# Fitting a helical minibinder to a WbuC-family cupin

How does a small helical protein hold on to a surface where charged side chains, exposed backbone and hydrophobic patches lie side by side? Every polar group it covers gives up water and needs a partner in return, while every nonpolar patch calls for a close fit. That was the problem posed by our target, a cupin fold metalloprotein of the WbuC family from Bacteroidales.

The target sequence: MFSVFKGVDTKFAGREVVIDEALLDRVQKLAHESPRLRMNYDLRNTEEDQSQRMLNVMLPGTRTAIHKHNMSSETIMLLRGKMDTVLYNDDGSEKERIHMGGDSGVIGVNIPTGQWHTFEVYELAIIFMAQDGPWSPLSKENMLKASY

The starting binder, 93 residues long: MTREEYIEEMIKIAEEFFGAGPEEFEELIYELLELMEELIDLEKKNGEKEEVYEELALIKDAFEYNFNQVPFGDPKKMKKVMRLFKKDLKELR

All the structures and binding outcomes here were computed, and none was measured. Each mutant was built on the best design so far, which I will call the parent.

## Helix 4 and the target's backbone

We began with K77R. The binder's K77 lay against target W135 and hydrogen-bonded to Q52, close to the like charge of R44. K77R was worth a look, because it improved predicted binding. Arginine kept those contacts and added hydrogen bonds to the target backbone at D49, Q50 and S51. Its guanidinium group offers several donors at once, which probably outweighed the nearby positive charge. This mutant became the parent.

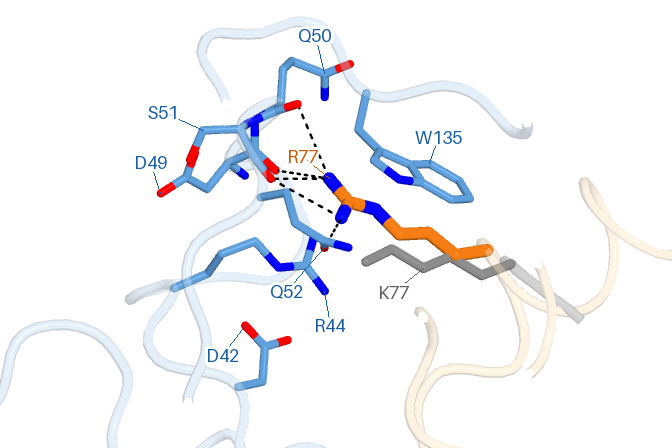
K77R, with the old side chain gray, the new one orange, and target residues including D49, Q50, S51 and W135 blue. In every panel, a dashed line is a polar contact in that particular model; only those that persist from model to model count as bonds in the text.

## Along helices 2 and 3

The binder was next given Y30L/D61N. Y30 had contacted target P35 and R36, while D61 touched A65 and M143 and hydrogen-bonded to S147. The predicted outcome was no change in binding. Leucine only grazed the tyrosine's partners, but asparagine kept the packing and one bond to S147, which may have sufficed.

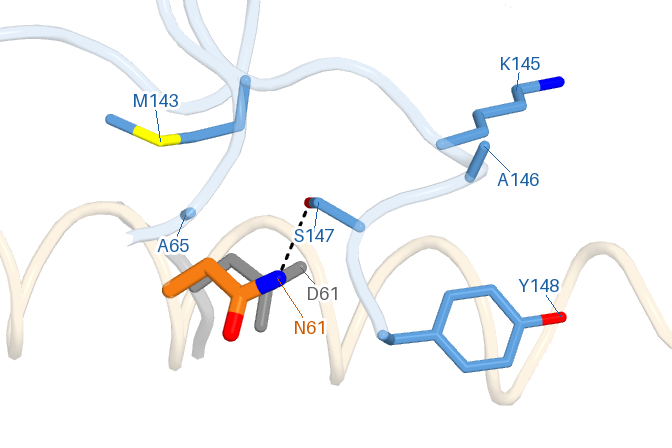
D61N beside target A65, M143 and S147.

A57V/P71Y replaced an alanine resting on target A146 and Y148, and a loop proline against D42. With this pair, predicted affinity fell. Valine hardly reached Y148, and tyrosine met target K6 instead of D42. Either larger side chain could have disturbed the fit.

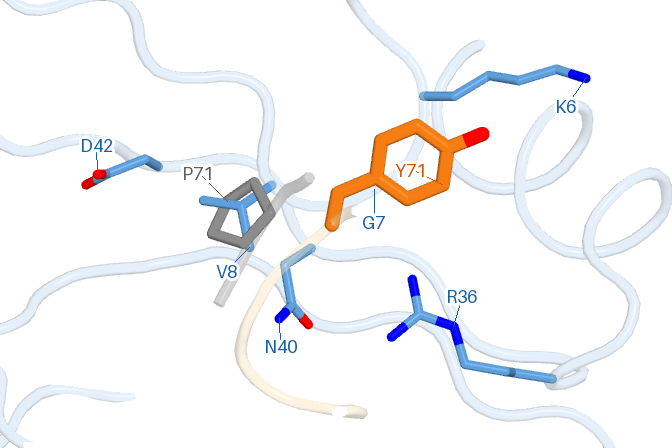
P71Y with target K6, N40 and D42.

In E23Q/Y65R, E23 had no stable partner, whereas Y65 nestled among target T64, H67, L138 and M143, hydrogen-bonding to H67. The pair deserved attention because it severely impaired predicted binding. The binder could no longer be placed reliably, so there were no new contacts to read. I suspect the exchange of a well-packed ring for a flexible cation, although Y65R was not tried alone.

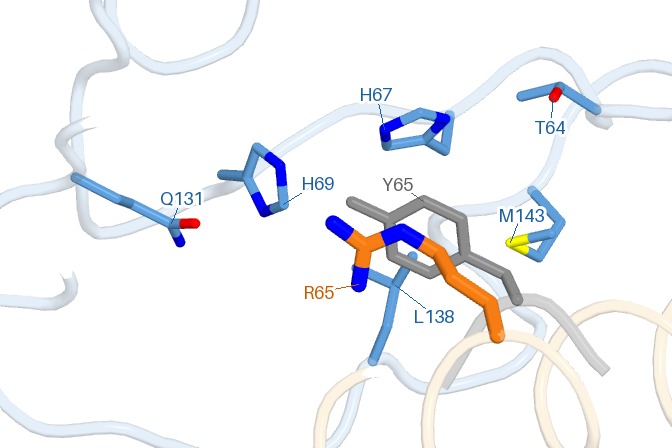
Y65R among target T64, H67, L138 and M143.

A57Q changed only the alanine lying on target A146 and Y148. The computed outcome was about the same binding. Glutamine still leaned on Y148, suggesting room for a longer, flexible side chain.

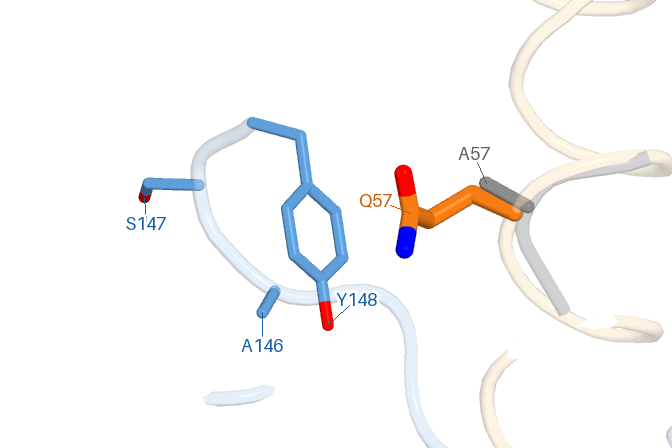
A57Q beside target A146, S147 and Y148.

E26D/Q69N shortened two side chains by one carbon each. E26 had rested on target P35, and the backbone of Q69 bonded to Q52. With these changes, predicted affinity rose. D26 touched target M1 and formed a salt bridge with R36, while N69 kept the backbone bond. The binder's loop also gained contacts, V70 with target N40 and F72 with M39. The salt bridge or a better-seated loop could explain the gain, and I cannot credit either change separately. Both joined K77R in the parent.

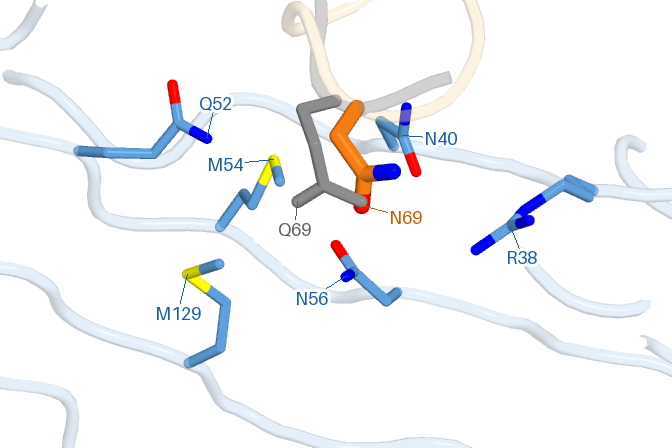
Q69N near target R38, N40 and Q52.

Then came A57G/L58K, where A57 had touched target Y148 and L58 lay across M143, K145 and A146. This mutant was of interest because it weakened modelled binding. Glycine only brushed A146, and lysine kept the leucine's partners while reaching K140. Glycine may have loosened the helix, or the new positive charge may have sat poorly between two target lysines.

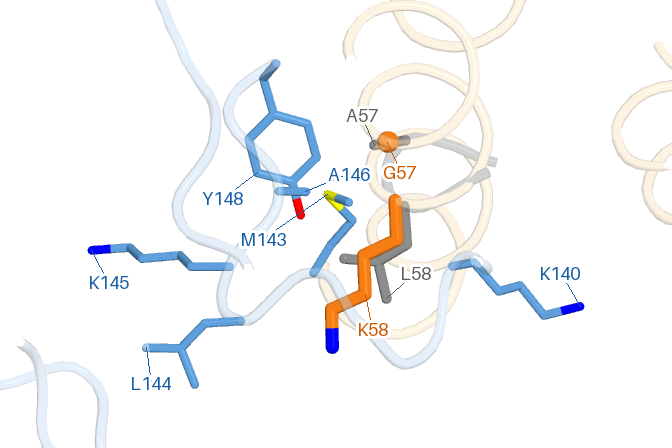
A57G/L58K with target K140, M143, K145 and Y148.

E23Y changed a glutamate that, in this parent, lay against target K6. The predicted outcome was a decline. Tyrosine also touched K6, but helix 3 lost contacts with target A146, S147 and Y148. Removing a negative charge beside lysine may have mattered, though the distant losses had no clear explanation.

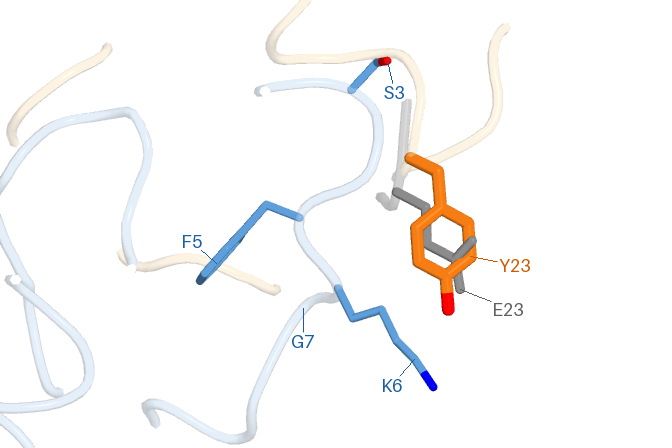
E23Y beside target S3, F5 and K6.

A57G alone removed the methyl group resting on target Y148. With this change, predicted affinity stayed where it was. Glycine made only glancing contact with A146 and Y148, so the methyl seemed dispensable. That pointed to L58K, alone or in combination, as the trouble in the earlier pair.

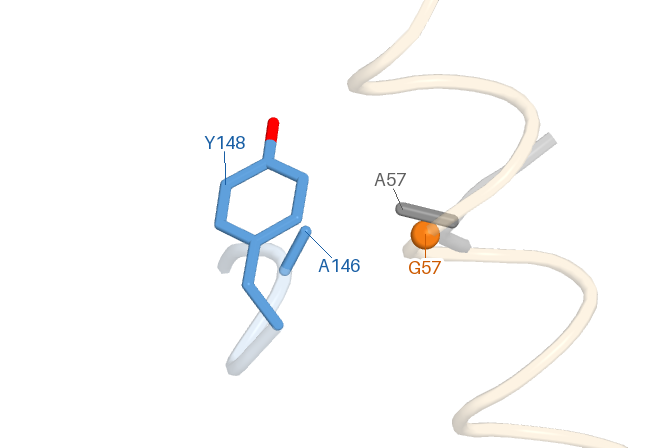
A57G beside target A146 and Y148.

Y53V altered another neighbor of target Y148. It was worth a look, because it did not move predicted binding. Valine still reached Y148, so an aromatic ring was apparently unnecessary here.

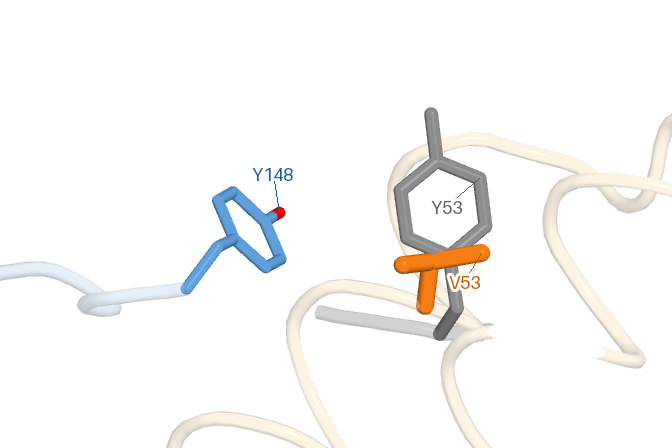
Y53V beside target Y148.

The change E27Y fell on a helix 2 residue with no lasting target contact. The outcome was a decline in computed binding. Tyrosine found no partner either, yet the salt bridge from binder D26 to target R36 disappeared, as did hydrogen bonds to target Q52 and D49. The effect was presumably indirect, and the contacts did not reveal its route.

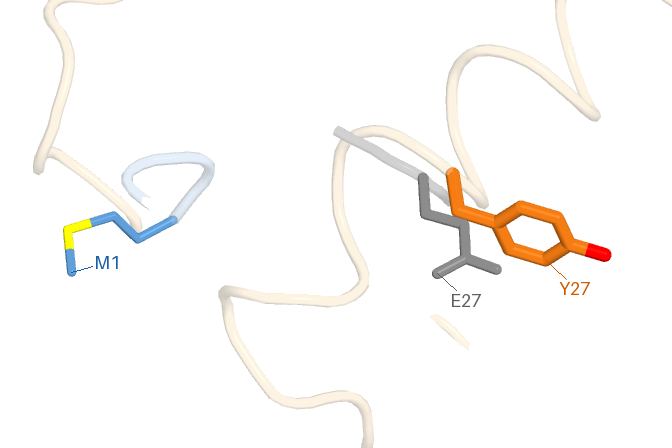
E27Y with target M1.

## The loop and the surrounding helices

F72D replaced a loop phenylalanine that touched target F5, R36, M39 and N40, and paired backbone to backbone with N40. With aspartate there, predicted affinity held steady. The backbone pairing and much of the packing survived, joined by a salt bridge to R36 and another bond to the N40 backbone. These polar gains plausibly paid for the missing ring.

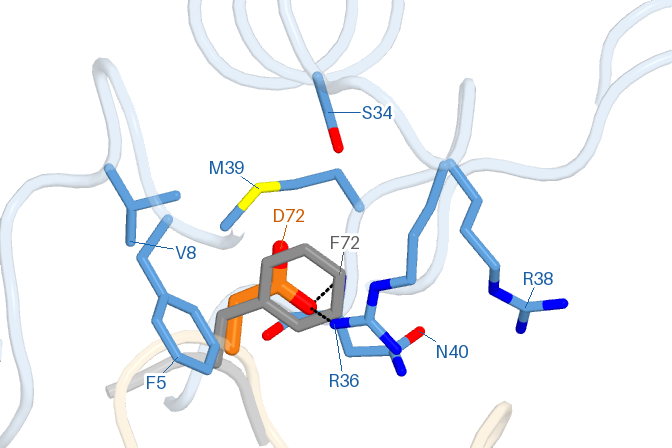
F72D among target F5, R36, M39 and N40.

In G73D/V81I, the loop glycine had no regular partner, and V81 on helix 4 rested on target W135. The pair merited a look because it left predicted binding about the same. Aspartate skimmed target F2 and V4, while isoleucine stayed on W135, so the interface probably changed little.

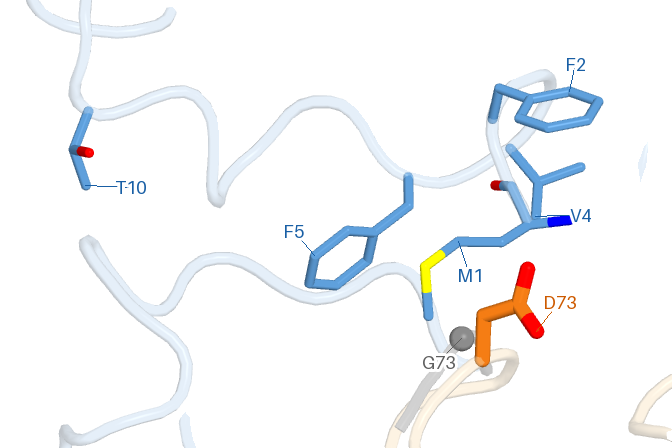
G73D near target F2, V4 and F5.

D88W changed a helix 4 aspartate that scarcely reached target K140. The predicted outcome was weaker binding. Tryptophan lay against S139 and K140, while binder A62 lost S139 and R77 lost its bond to target S51. Added bulk apparently made a poor substitute for an acid near that lysine.

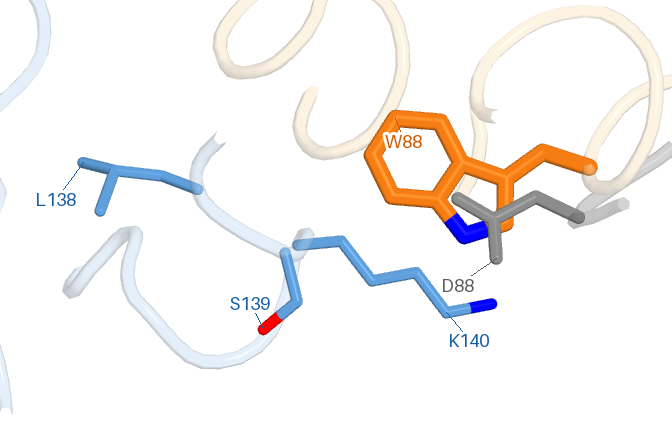
D88W beside target L138, S139 and K140.

D61L/N68D altered two residues of helix 3. D61 had bonded to both the side chain and backbone of target S147, while N68 touched R38 and bonded through its backbone to N40. With both changed, modelled affinity fell. Leucine touched target M143, S147 and Y148 without hydrogen bonding. D68 kept its contacts and formed a salt bridge to R36, as binder D26 lost its own. Either the missing S147 bonds or competition for R36 could have been responsible.

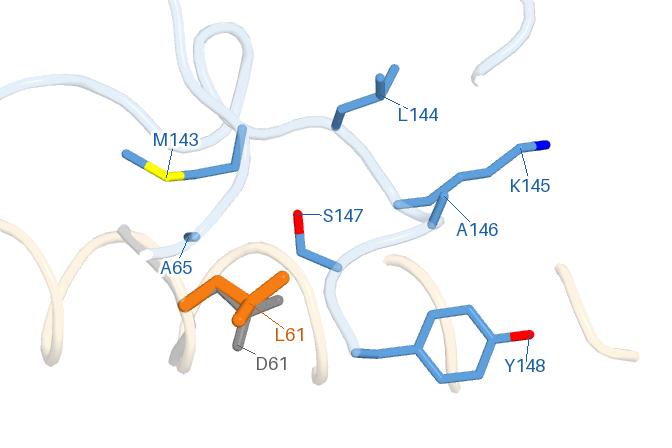
D61L with target M143, S147 and Y148.

F72P/G73D replaced the phenylalanine paired with target N40, together with the uncontacted glycine beside it. The mutant was instructive because it impaired predicted binding. Proline retained only target M39, aspartate grazed V8, and binder N68 and N69 lost their backbone bonds to the target. Proline has no amide hydrogen and restricts the backbone, and the pairing with N40 was gone. Since F72D kept that pairing and G73D had been tolerated alongside V81I, proline was the likelier cause.

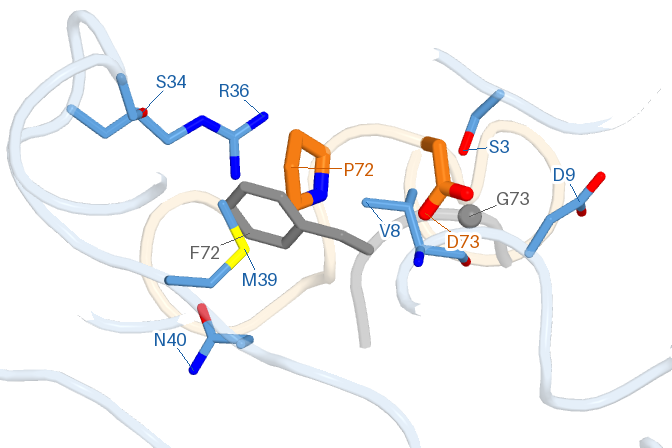
F72P/G73D near target V8, R36, M39 and N40.

On helix 2, the change K44R replaced a lysine leaning on target Y148. The computed outcome was no change in binding. Arginine made only faint contact with Y148, suggesting that this interaction contributed little.

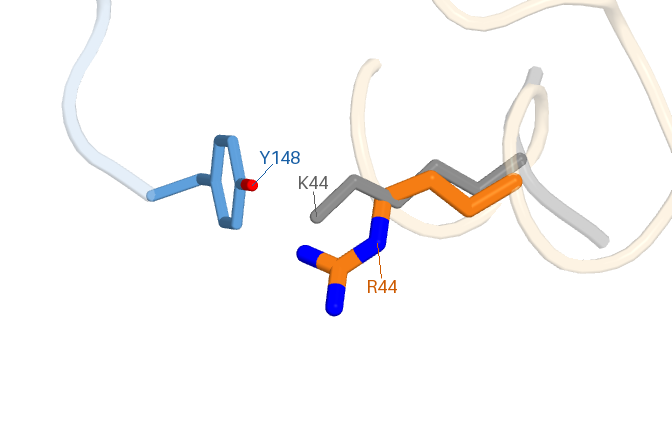
K44R beside target Y148.

D61L/G73D exchanged the aspartate bonded to target S147 and the partnerless loop glycine. With this combination, predicted affinity dropped. Leucine again packed without hydrogen bonding, and binder L58 lost target K145 and A146. D73 bonded to target T10 and the K11 backbone, but sat near the like charge of D9. Both mutants containing D61L had declined, whereas the one containing D61N had not. I infer that this position preferred a hydrogen-bonding side chain, though D61L was never isolated.

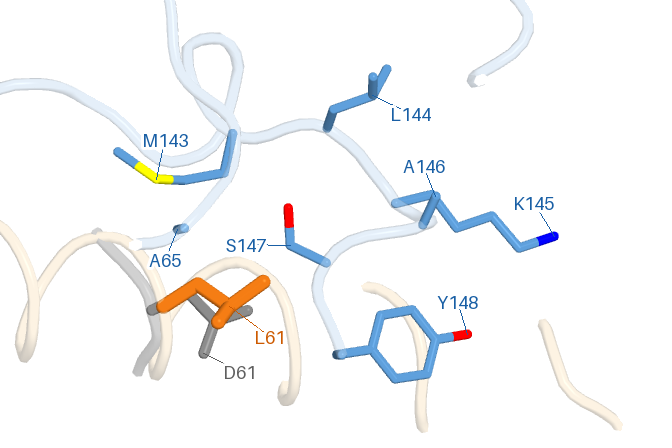
D61L among target A65, M143, S147 and Y148.

## The interface as a whole

The best design was E26D/Q69N/K77R, with a confidently modelled interface and better predicted binding than the start.

Its sequence: MTREEYIEEMIKIAEEFFGAGPEEFDELIYELLELMEELIDLEKKNGEKEEVYEELALIKDAFEYNFNNVPFGDPKRMKKVMRLFKKDLKELR

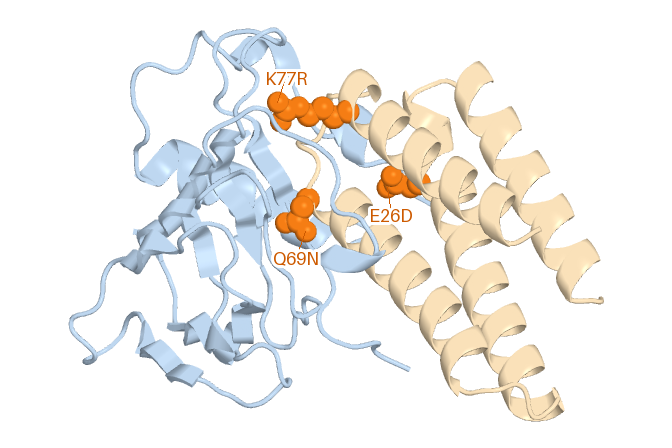
The whole final complex, with the target pale blue, the binder pale orange, and the side chains changed by E26D/Q69N/K77R as orange spheres.

So what did this target want? The predictions favored arginine at binder position 77, bonding to the target backbone from D49 to S51 and resting on W135. They favored the shorter D26 and N69 as a pair, with the acid facing target R36. Along helix 3, the evidence came from paired changes and pointed to leucine at 58, a hydrogen-bonding side chain at 61 for target S147, and tyrosine at 65 against target H67, L138 and M143. At binder position 72, backbone pairing with target N40 seemed to matter more than the ring. Positions 44, 53 and 57, around target Y148, were more forgiving.

The predictions argued against bulky aromatics in place of the binder's acids at 23, 27 and 88, even where those acids made little contact. With less certainty, they also argued against the A57V/P71Y pair, positive charge at 58 or 65, leucine at 61, and proline at 72.